The target was a PIN domain nuclease from a Thermoprotei archaeon.

Target sequence: MVRKTKAVIVDTYAIMADLKGEAPSKAIKYLDMIRLGRIEGYLHYLIVYELVYHWRKGRLPFKDQRELREFVNTYFKLIDISLDVALEASQVKIIGDRLLQKARDLKLKKRKLSIADVMSITLALKYGVPVITGDIDLSYVAKNLGIEVLW

Starting binder sequence: MSEFEKIAAEILKIAESGDLSKIEEYLKENPGISKIQAQIGMRKALKKGGDPEIFERILRIIREYYARQ

Predicted starting complex, target first:
């Protein structure tokens, strides 16, 4: 399984869970492969925005912005959101929100994808890579679209 | 020279020595080093030519050390 994975998208949920020591063993396995340089970890810029936001709210253990910047640059490849990705993302939003509305799980039926979740799904489809996340909205839609979720 | 590069240099030196117990000693002697800093330094040391098998062990040592703090 892991020998076929060359890159993964990581979202804010996964990074926060890992930094708090709350990530499950499967997620830790893949995050450790990123730490060891065995696979590439992809972030898009909306995830960086969310990490900085949560850090400024006191929710993350970075000592200062330089440590956060070094964490991002050391472990991850920052993926641009191109015009083509943005155009596809609007369709992913429409499809994903409808999938949530039609879910059997009542917790999901009232939820909508955030723009960051939409971009994570869109980029995962574009690059053909799995996503590390514990976010139930992202996970549900990703799985329905054939994206492997590593949690 | 950044603190990350200083940490990386020391981790690489310890890895090359073969005595990985010195990772924990180094962290104990330097309590200002956070888990994040140690992991970043480790990754930078690995990039400088570290043996992947040894560095998998170093990762576990760092994780276990900070779990006990």
């Amino acid at each position: 399984m892991v020998r076929k994975t060359k890159a993964v998208i990581v979202d804010t949920y996964a990074i926060m869970a890992d930094l708090k020591g709350e990530a499950p063993s499967k997620a830790i396995k893949y995050l450790d492969m990123i730490r060891l340089g065995r696979i590439e970890g992809y972030l898009h810029y909306l995830i960086v925005y969310e990490l900085v936001y949560h850090w400024r709210k006191g929710r993350l253990p970075f000592k200062d912005q330089r440590e956060l910047r070094e964490f991002v640059n050391t472990y991850f490849k920052l993926i641009d959101i191109s015009l083509d990705v943005a155009l596809e993302a609007s369709q992913v939003k429409i499809i994903g929100d409808r999938l949530l509305q039609k879910a059997r799980d009542l917790k999901l039926k009232k939820r909508k994808l955030s723009i960051a979740d939409v971009m994570s799904i869109t980029l995962a489809l574009k690059y053909g890579v799995p996503v590390i996340t514990g976010d139930i909205d992202l996970s549900y839609v990703a799985k329905n679209l054939g994206i492997e979720v590593l949690w | 020279m950044s603190e990350f590069e200083k940490i990386a240099a020391e981790i690489l030196k310890i890895a090359e020595s073969g005595d990985l117990s010195k990772i924990e000693e180094y962290l104990k002697e330097n309590p200002g080093i956070s888990k994040i800093q140690a992991q970043i330094g480790m990754r930078k040391a690995l990039k400088k030519g570290g043996d992947p098998e040894i560095f998998e062990r170093i990762l576990r040592i760092i994780r276990e050390y900070y779990a006990r703090q």

All structures and effects on binding were computed, not measured.

In the first step, variant F4Y+Q37S+F55N behaved as a much improved binder in the prediction and became the working design. In the binder's third helix, Q37 had only grazed target K63 and E67, whereas S37 hydrogen-bonded to E67, as the nearby binder S34 now did too. Short hydroxyl side chains suit a carboxylate at close range. In the first helix, Y4 lay against target R66 and E70, where F4 had met E67 and E70. Position 55 stayed marginal. The new hydrogen bonds were a plausible source of the gain, but this step could not apportion credit.

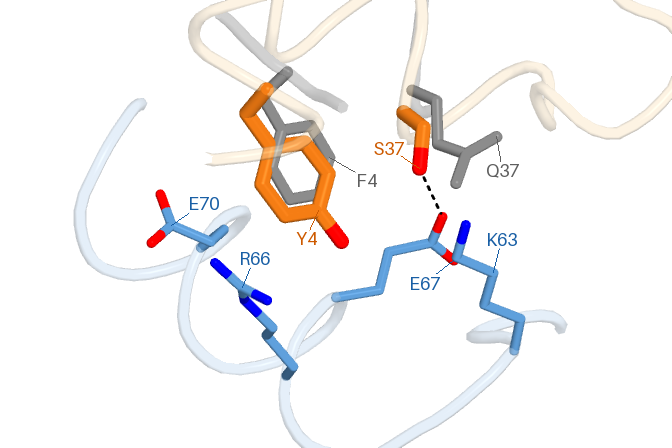
F4Y and Q37S beside target K63, R66, E67 and E70, with old side chains gray, new ones orange and target residues blue. Throughout, dashed lines are the polar contacts of just the one model drawn; the text goes by what most predictions agree on, which may be fewer bonds.

In the I40Y+P52Q+L59E variant, predicted recognition of the target was far poorer, and no reliable complex emerged. Binder I40 had rested against target E70, F71 and T74, P52 had made a backbone hydrogen bond to R38, and L59 had covered D32 and L36. Tyrosine may have crowded its site, or glutamate may have been repelled by D32. The edits were dropped.

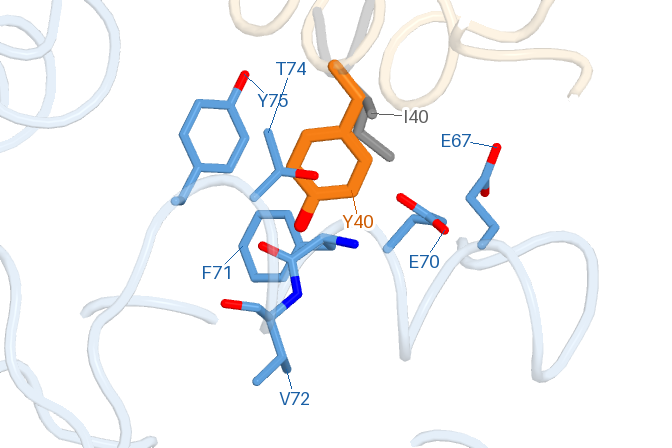
I40Y laid onto the earlier design's pose, near target E70, F71, T74 and Y75.

I36L gave a far worse predicted binder and was rejected. In the third helix, I36 had nestled among target L19, P61, F62 and E67, a largely hydrophobic patch. Leucine lost the contact with L19. The two side chains are isomers that branch at different carbons, so this site seemed to depend on shape as well as hydrophobicity.

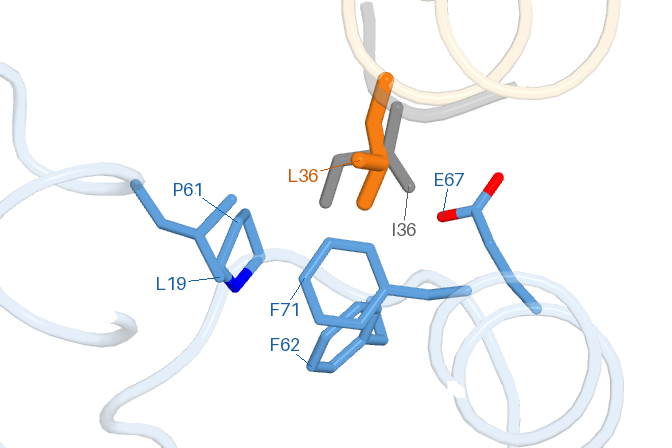
I36L among target L19, P61, F62, E67 and F71.

Variant Y4R+S34Y+I36H was modelled as a severely compromised binder, with no dependable pose, and was discarded. It gave up the ring lying against target R66 and E70, swapped a loop serine bonded to E67 for a bulky residue, and put a polar ring at the hydrophobic patch. Any of these could have been responsible.

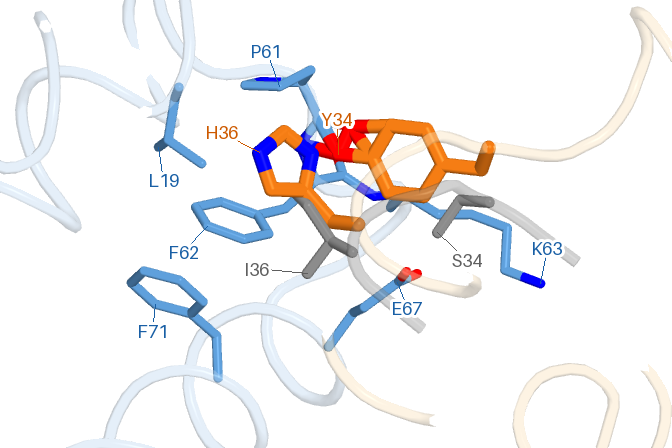
I36H and S34Y near target L19, P61, F62, K63 and E67.

In the I61V variant, predicted recognition was better, and the edit joined the working design. Neither side chain at this fourth-helix position kept any regular contact with the target. Elsewhere, binder M42 came to touch target R35, and binder R43 reached G37. The smaller residue may have let the helices settle differently, but its own contacts did not explain the gain.

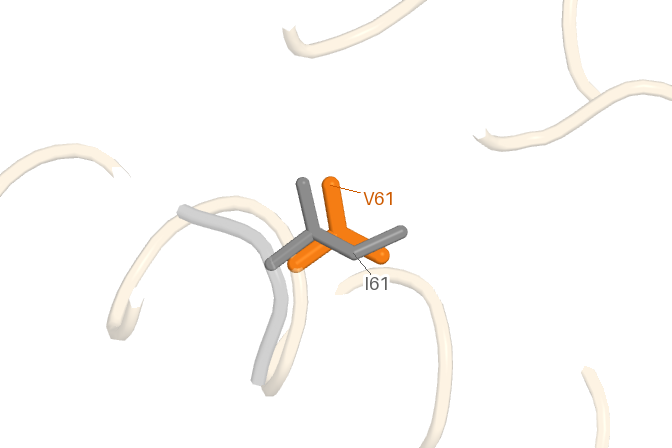
I61V, with no target residue close enough to be drawn.

Y4G+E56K+R63F produced a far worse predicted binder that could not be placed with confidence, and it was set aside. In the fourth helix, E56 had formed a salt bridge with target R38, and R63 another with target D32, although R63 also sat near the like-charged R35. The edits reversed one charge, erased the other and removed the side chain at position 4. Lost charge pairing was a reasonable, though untested, explanation.

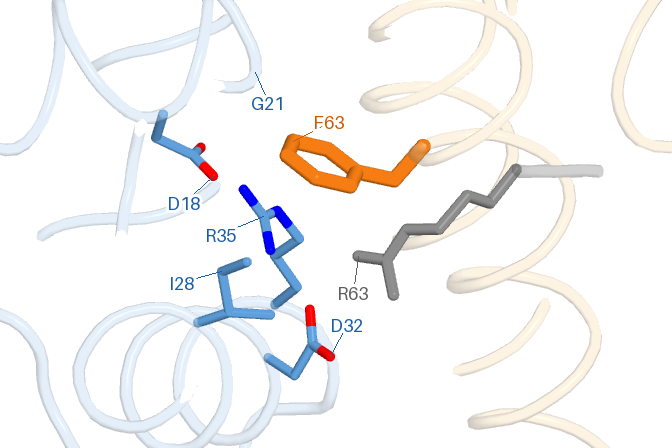
R63F near target D32 and R35.

Variant L46T was predicted to be a compromised binder and was not kept. L46, in the binder's third helix, had leaned against target L36, while the shorter, more polar threonine made no lasting contact. That leucine pairing was probably worth keeping.

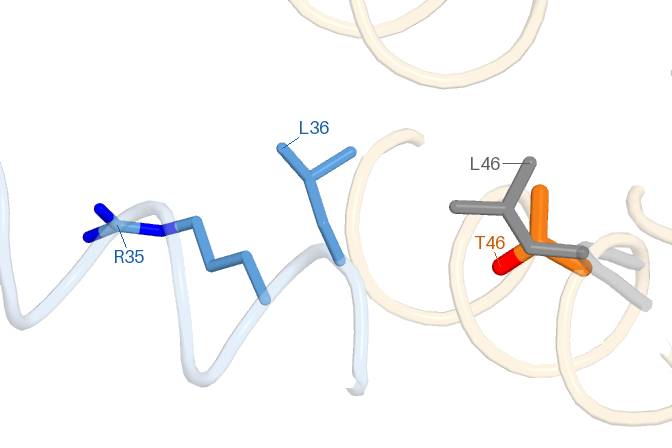
L46T beside target R35 and L36.

In the I36Q+S37M+L46I variant, computed recognition was much poorer, with no trustworthy pose, so the working design stood. Glutamine brought a polar amide to the patch around target L19 and F62, methionine could not replace the serine's hydrogen bond to E67, and isoleucine reshaped the side chain facing target L36. Their separate effects were unknown.

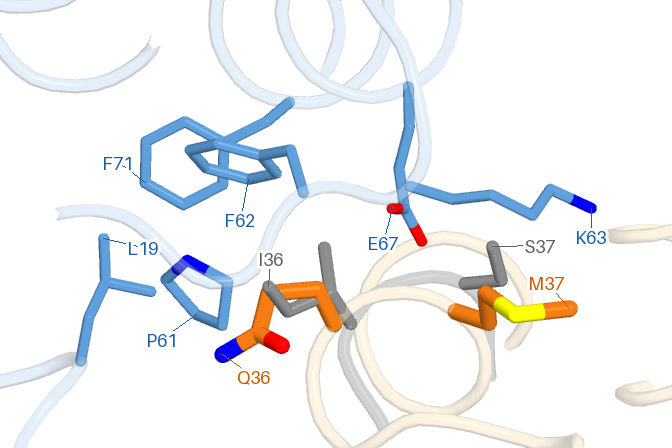
I36Q and S37M near target L19, P61, F62, K63 and E67.

I40Y+K44Y+P52H likewise gave a far worse predicted binder without a settled pose, and was dropped. Binder K44 had formed a salt bridge with target E70, which tyrosine could not supply, and I40 had fitted against E70, F71 and T74. Two large rings a helical turn apart may have overfilled this surface. As in the second step, I40Y came with an edit to P52, the partner of target R38, so neither could be blamed alone.

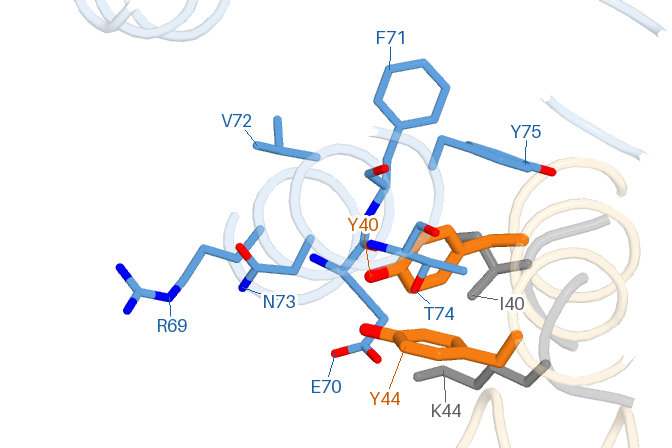
I40Y and K44Y laid onto the earlier design's pose, near target E70, F71, T74 and Y75.

Variant R43M behaved as an improved binder in the model and was carried forward. In the third helix, R43 had hydrogen-bonded to the backbone of target I34 and touched R35, G37, T74 and Y75. Methionine retained R35, T74 and Y75. Binder K47 took over the bond to I34, and binder Q39 traded its bond to Y75 for one to R35. A flexible, uncharged chain probably suited this spot because it covered Y75 without holding a positive charge beside R35.

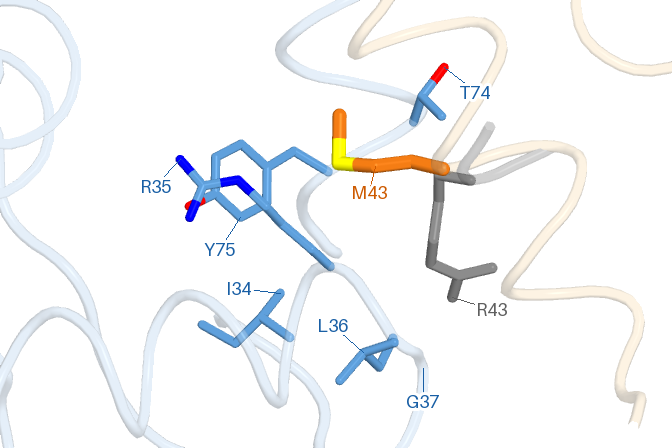
R43M among target I34, R35, G37, T74 and Y75.

In the Y4Q variant, predicted recognition was poorer, and tyrosine stayed. Both residues touched target E70, though a ring offers a broader surface. Further away, hydrogen bonds from binder Q39, K44 and K47 to target R35, T74 and I34, respectively, disappeared, hinting at a shift in how the binder sat.

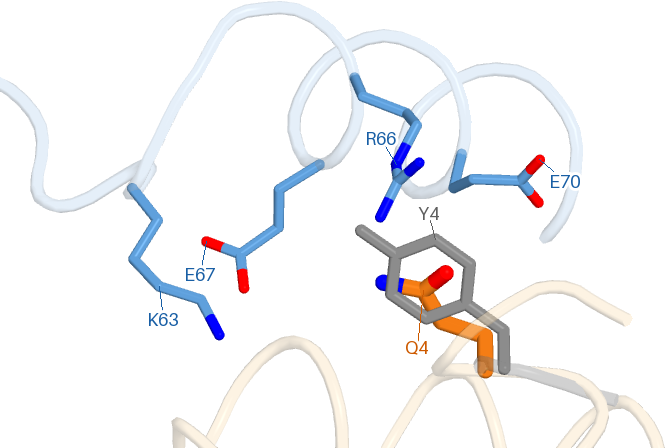
Y4Q near target K63, R66, E67 and E70.

S37Q, a return to the starting residue, gave a far worse predicted binder and was rejected. Glutamine again only brushed target K63 and E67. The hydrogen bonds to E67 from binder positions 37 and 34 both vanished, and binder I36 slipped off target P61. This isolated the value of S37, whose small size probably allowed a close approach to E67.

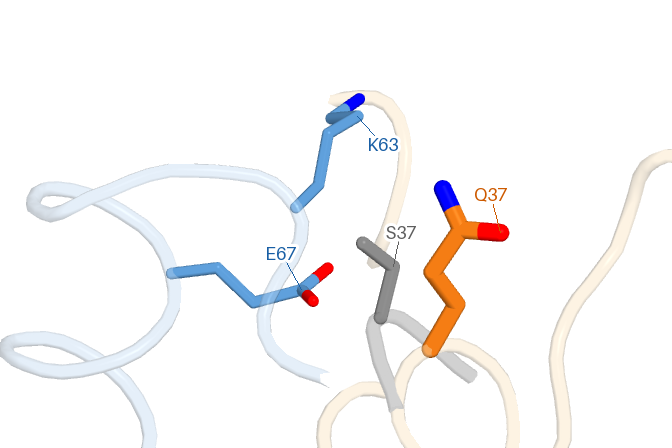
S37Q beside target K63 and E67.

Variant I36F was computed to be a badly compromised binder, so isoleucine remained. Phenylalanine touched the same target residues, L19, P61, F62 and E67, but the distant hydrogen bonds lost with Y4Q were lost again. The larger ring may have propped the helix away. Together with I36L, this suggested that the patch required a particular shape.

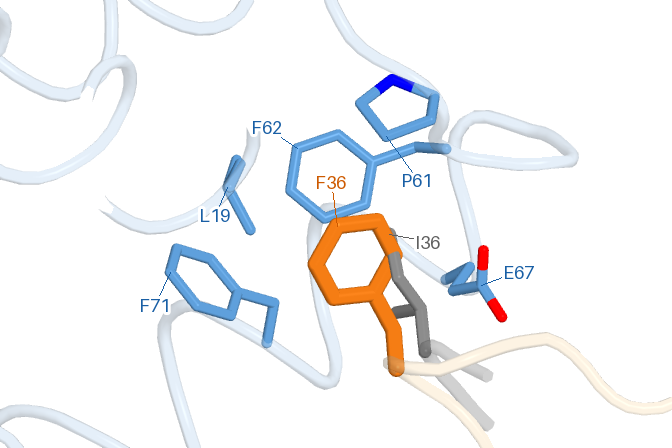
I36F among target L19, P61, F62, E67 and F71.

In the S2D+M43R+R60N variant, predicted recognition was far poorer, and none of the edits was kept. Near the binder's N terminus, S2 had scarcely reached target R66, and D2 placed a negative charge near E70. R43 bonded to the backbone of target R35 but restored a positive charge beside it, while binder K47 lost its bond to I34. Position 60 had no consistent contact either way. Charge repulsion at either site may have contributed.

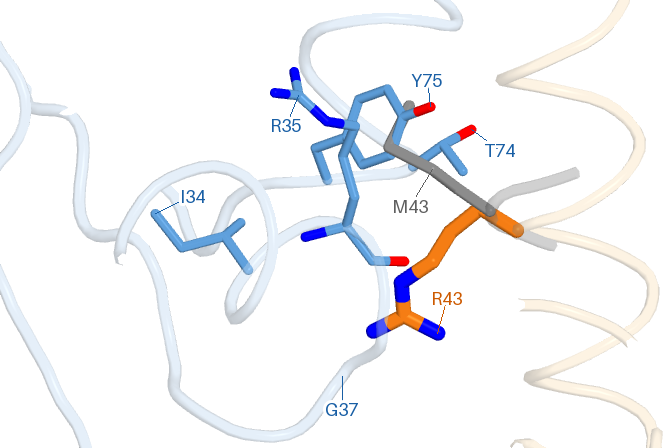
M43R among target I34, R35, G37, T74 and Y75.

S2Y gave a worse predicted binder and was discarded. Tyrosine lost even the serine's faint contact with target R66. Binder Y4 gained a hydrogen bond to target E67, but S34 lost its own, and binder E3 moved near that like charge. The added bulk seemed to disturb its neighbours without finding a partner.

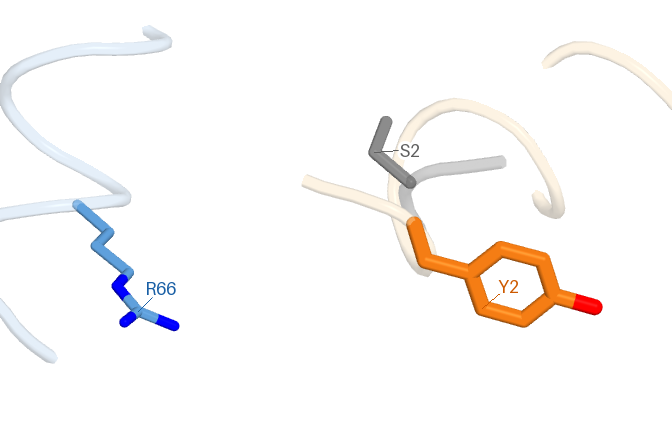
S2Y near target R66.

Variant E3K behaved as a compromised binder in the prediction and was not adopted. In the first helix, E3 had formed salt bridges with target K63 and R66. Lysine paired with E67 instead, and the hydrogen bonds lost with Y4Q disappeared here too. The new bridge apparently did not make up for reversing a charge beside basic target residues.

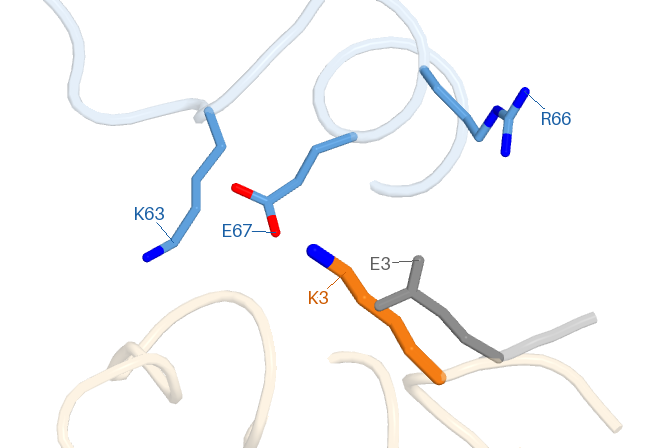
E3K near target K63, R66 and E67.

In the K44S variant, computed recognition was far poorer, no credible pose was found, and lysine was retained. From the third helix, K44 had made a salt bridge with target E70 and a hydrogen bond to T74. Serine is uncharged and probably too short to bridge them. Since this edit stood alone, it marked K44 as important to the modelled complex.

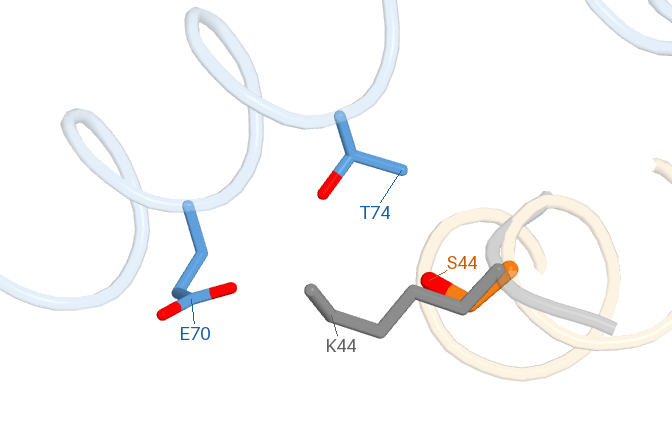
K44S beside target E70 and T74.

The best design overall carried F4Y+Q37S+R43M+F55N+I61V. It had a confidently modelled interface and was predicted to bind far better than the start.

Final binder sequence: MSEYEKIAAEILKIAESGDLSKIEEYLKENPGISKISAQIGMMKALKKGGDPEINERILRVIREYYARQ

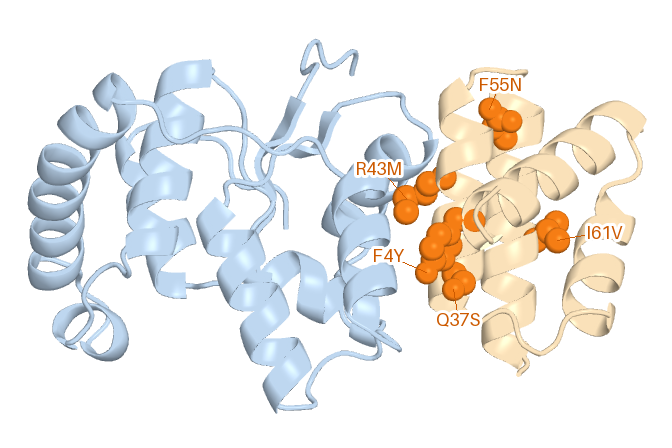
The final complex, with the target pale blue, the binder pale orange and side chains that differ from the start as orange spheres.

The predictions favored a binder whose third helix carried the interface. That meant isoleucine at 36 for the target's L19, P61 and F62 patch, serine at 37 for E67, uncharged methionine at 43 against R35 and Y75, leucine at 46, and lysine at 44 for E70 and T74. In the first helix, they favored an acid at 3 for target K63 and R66 and an aromatic ring at 4 over E70. Valine at 61 helped without touching the target. Binder S34, I40, P52, E56, L59 and R63 also made contacts, but were only changed in combinations, so the case for each was weaker. The predictions argued against reshaping position 36, lengthening 37, shortening 44 or 46, adding bulk at 2, and placing like charges beside the target's charged residues.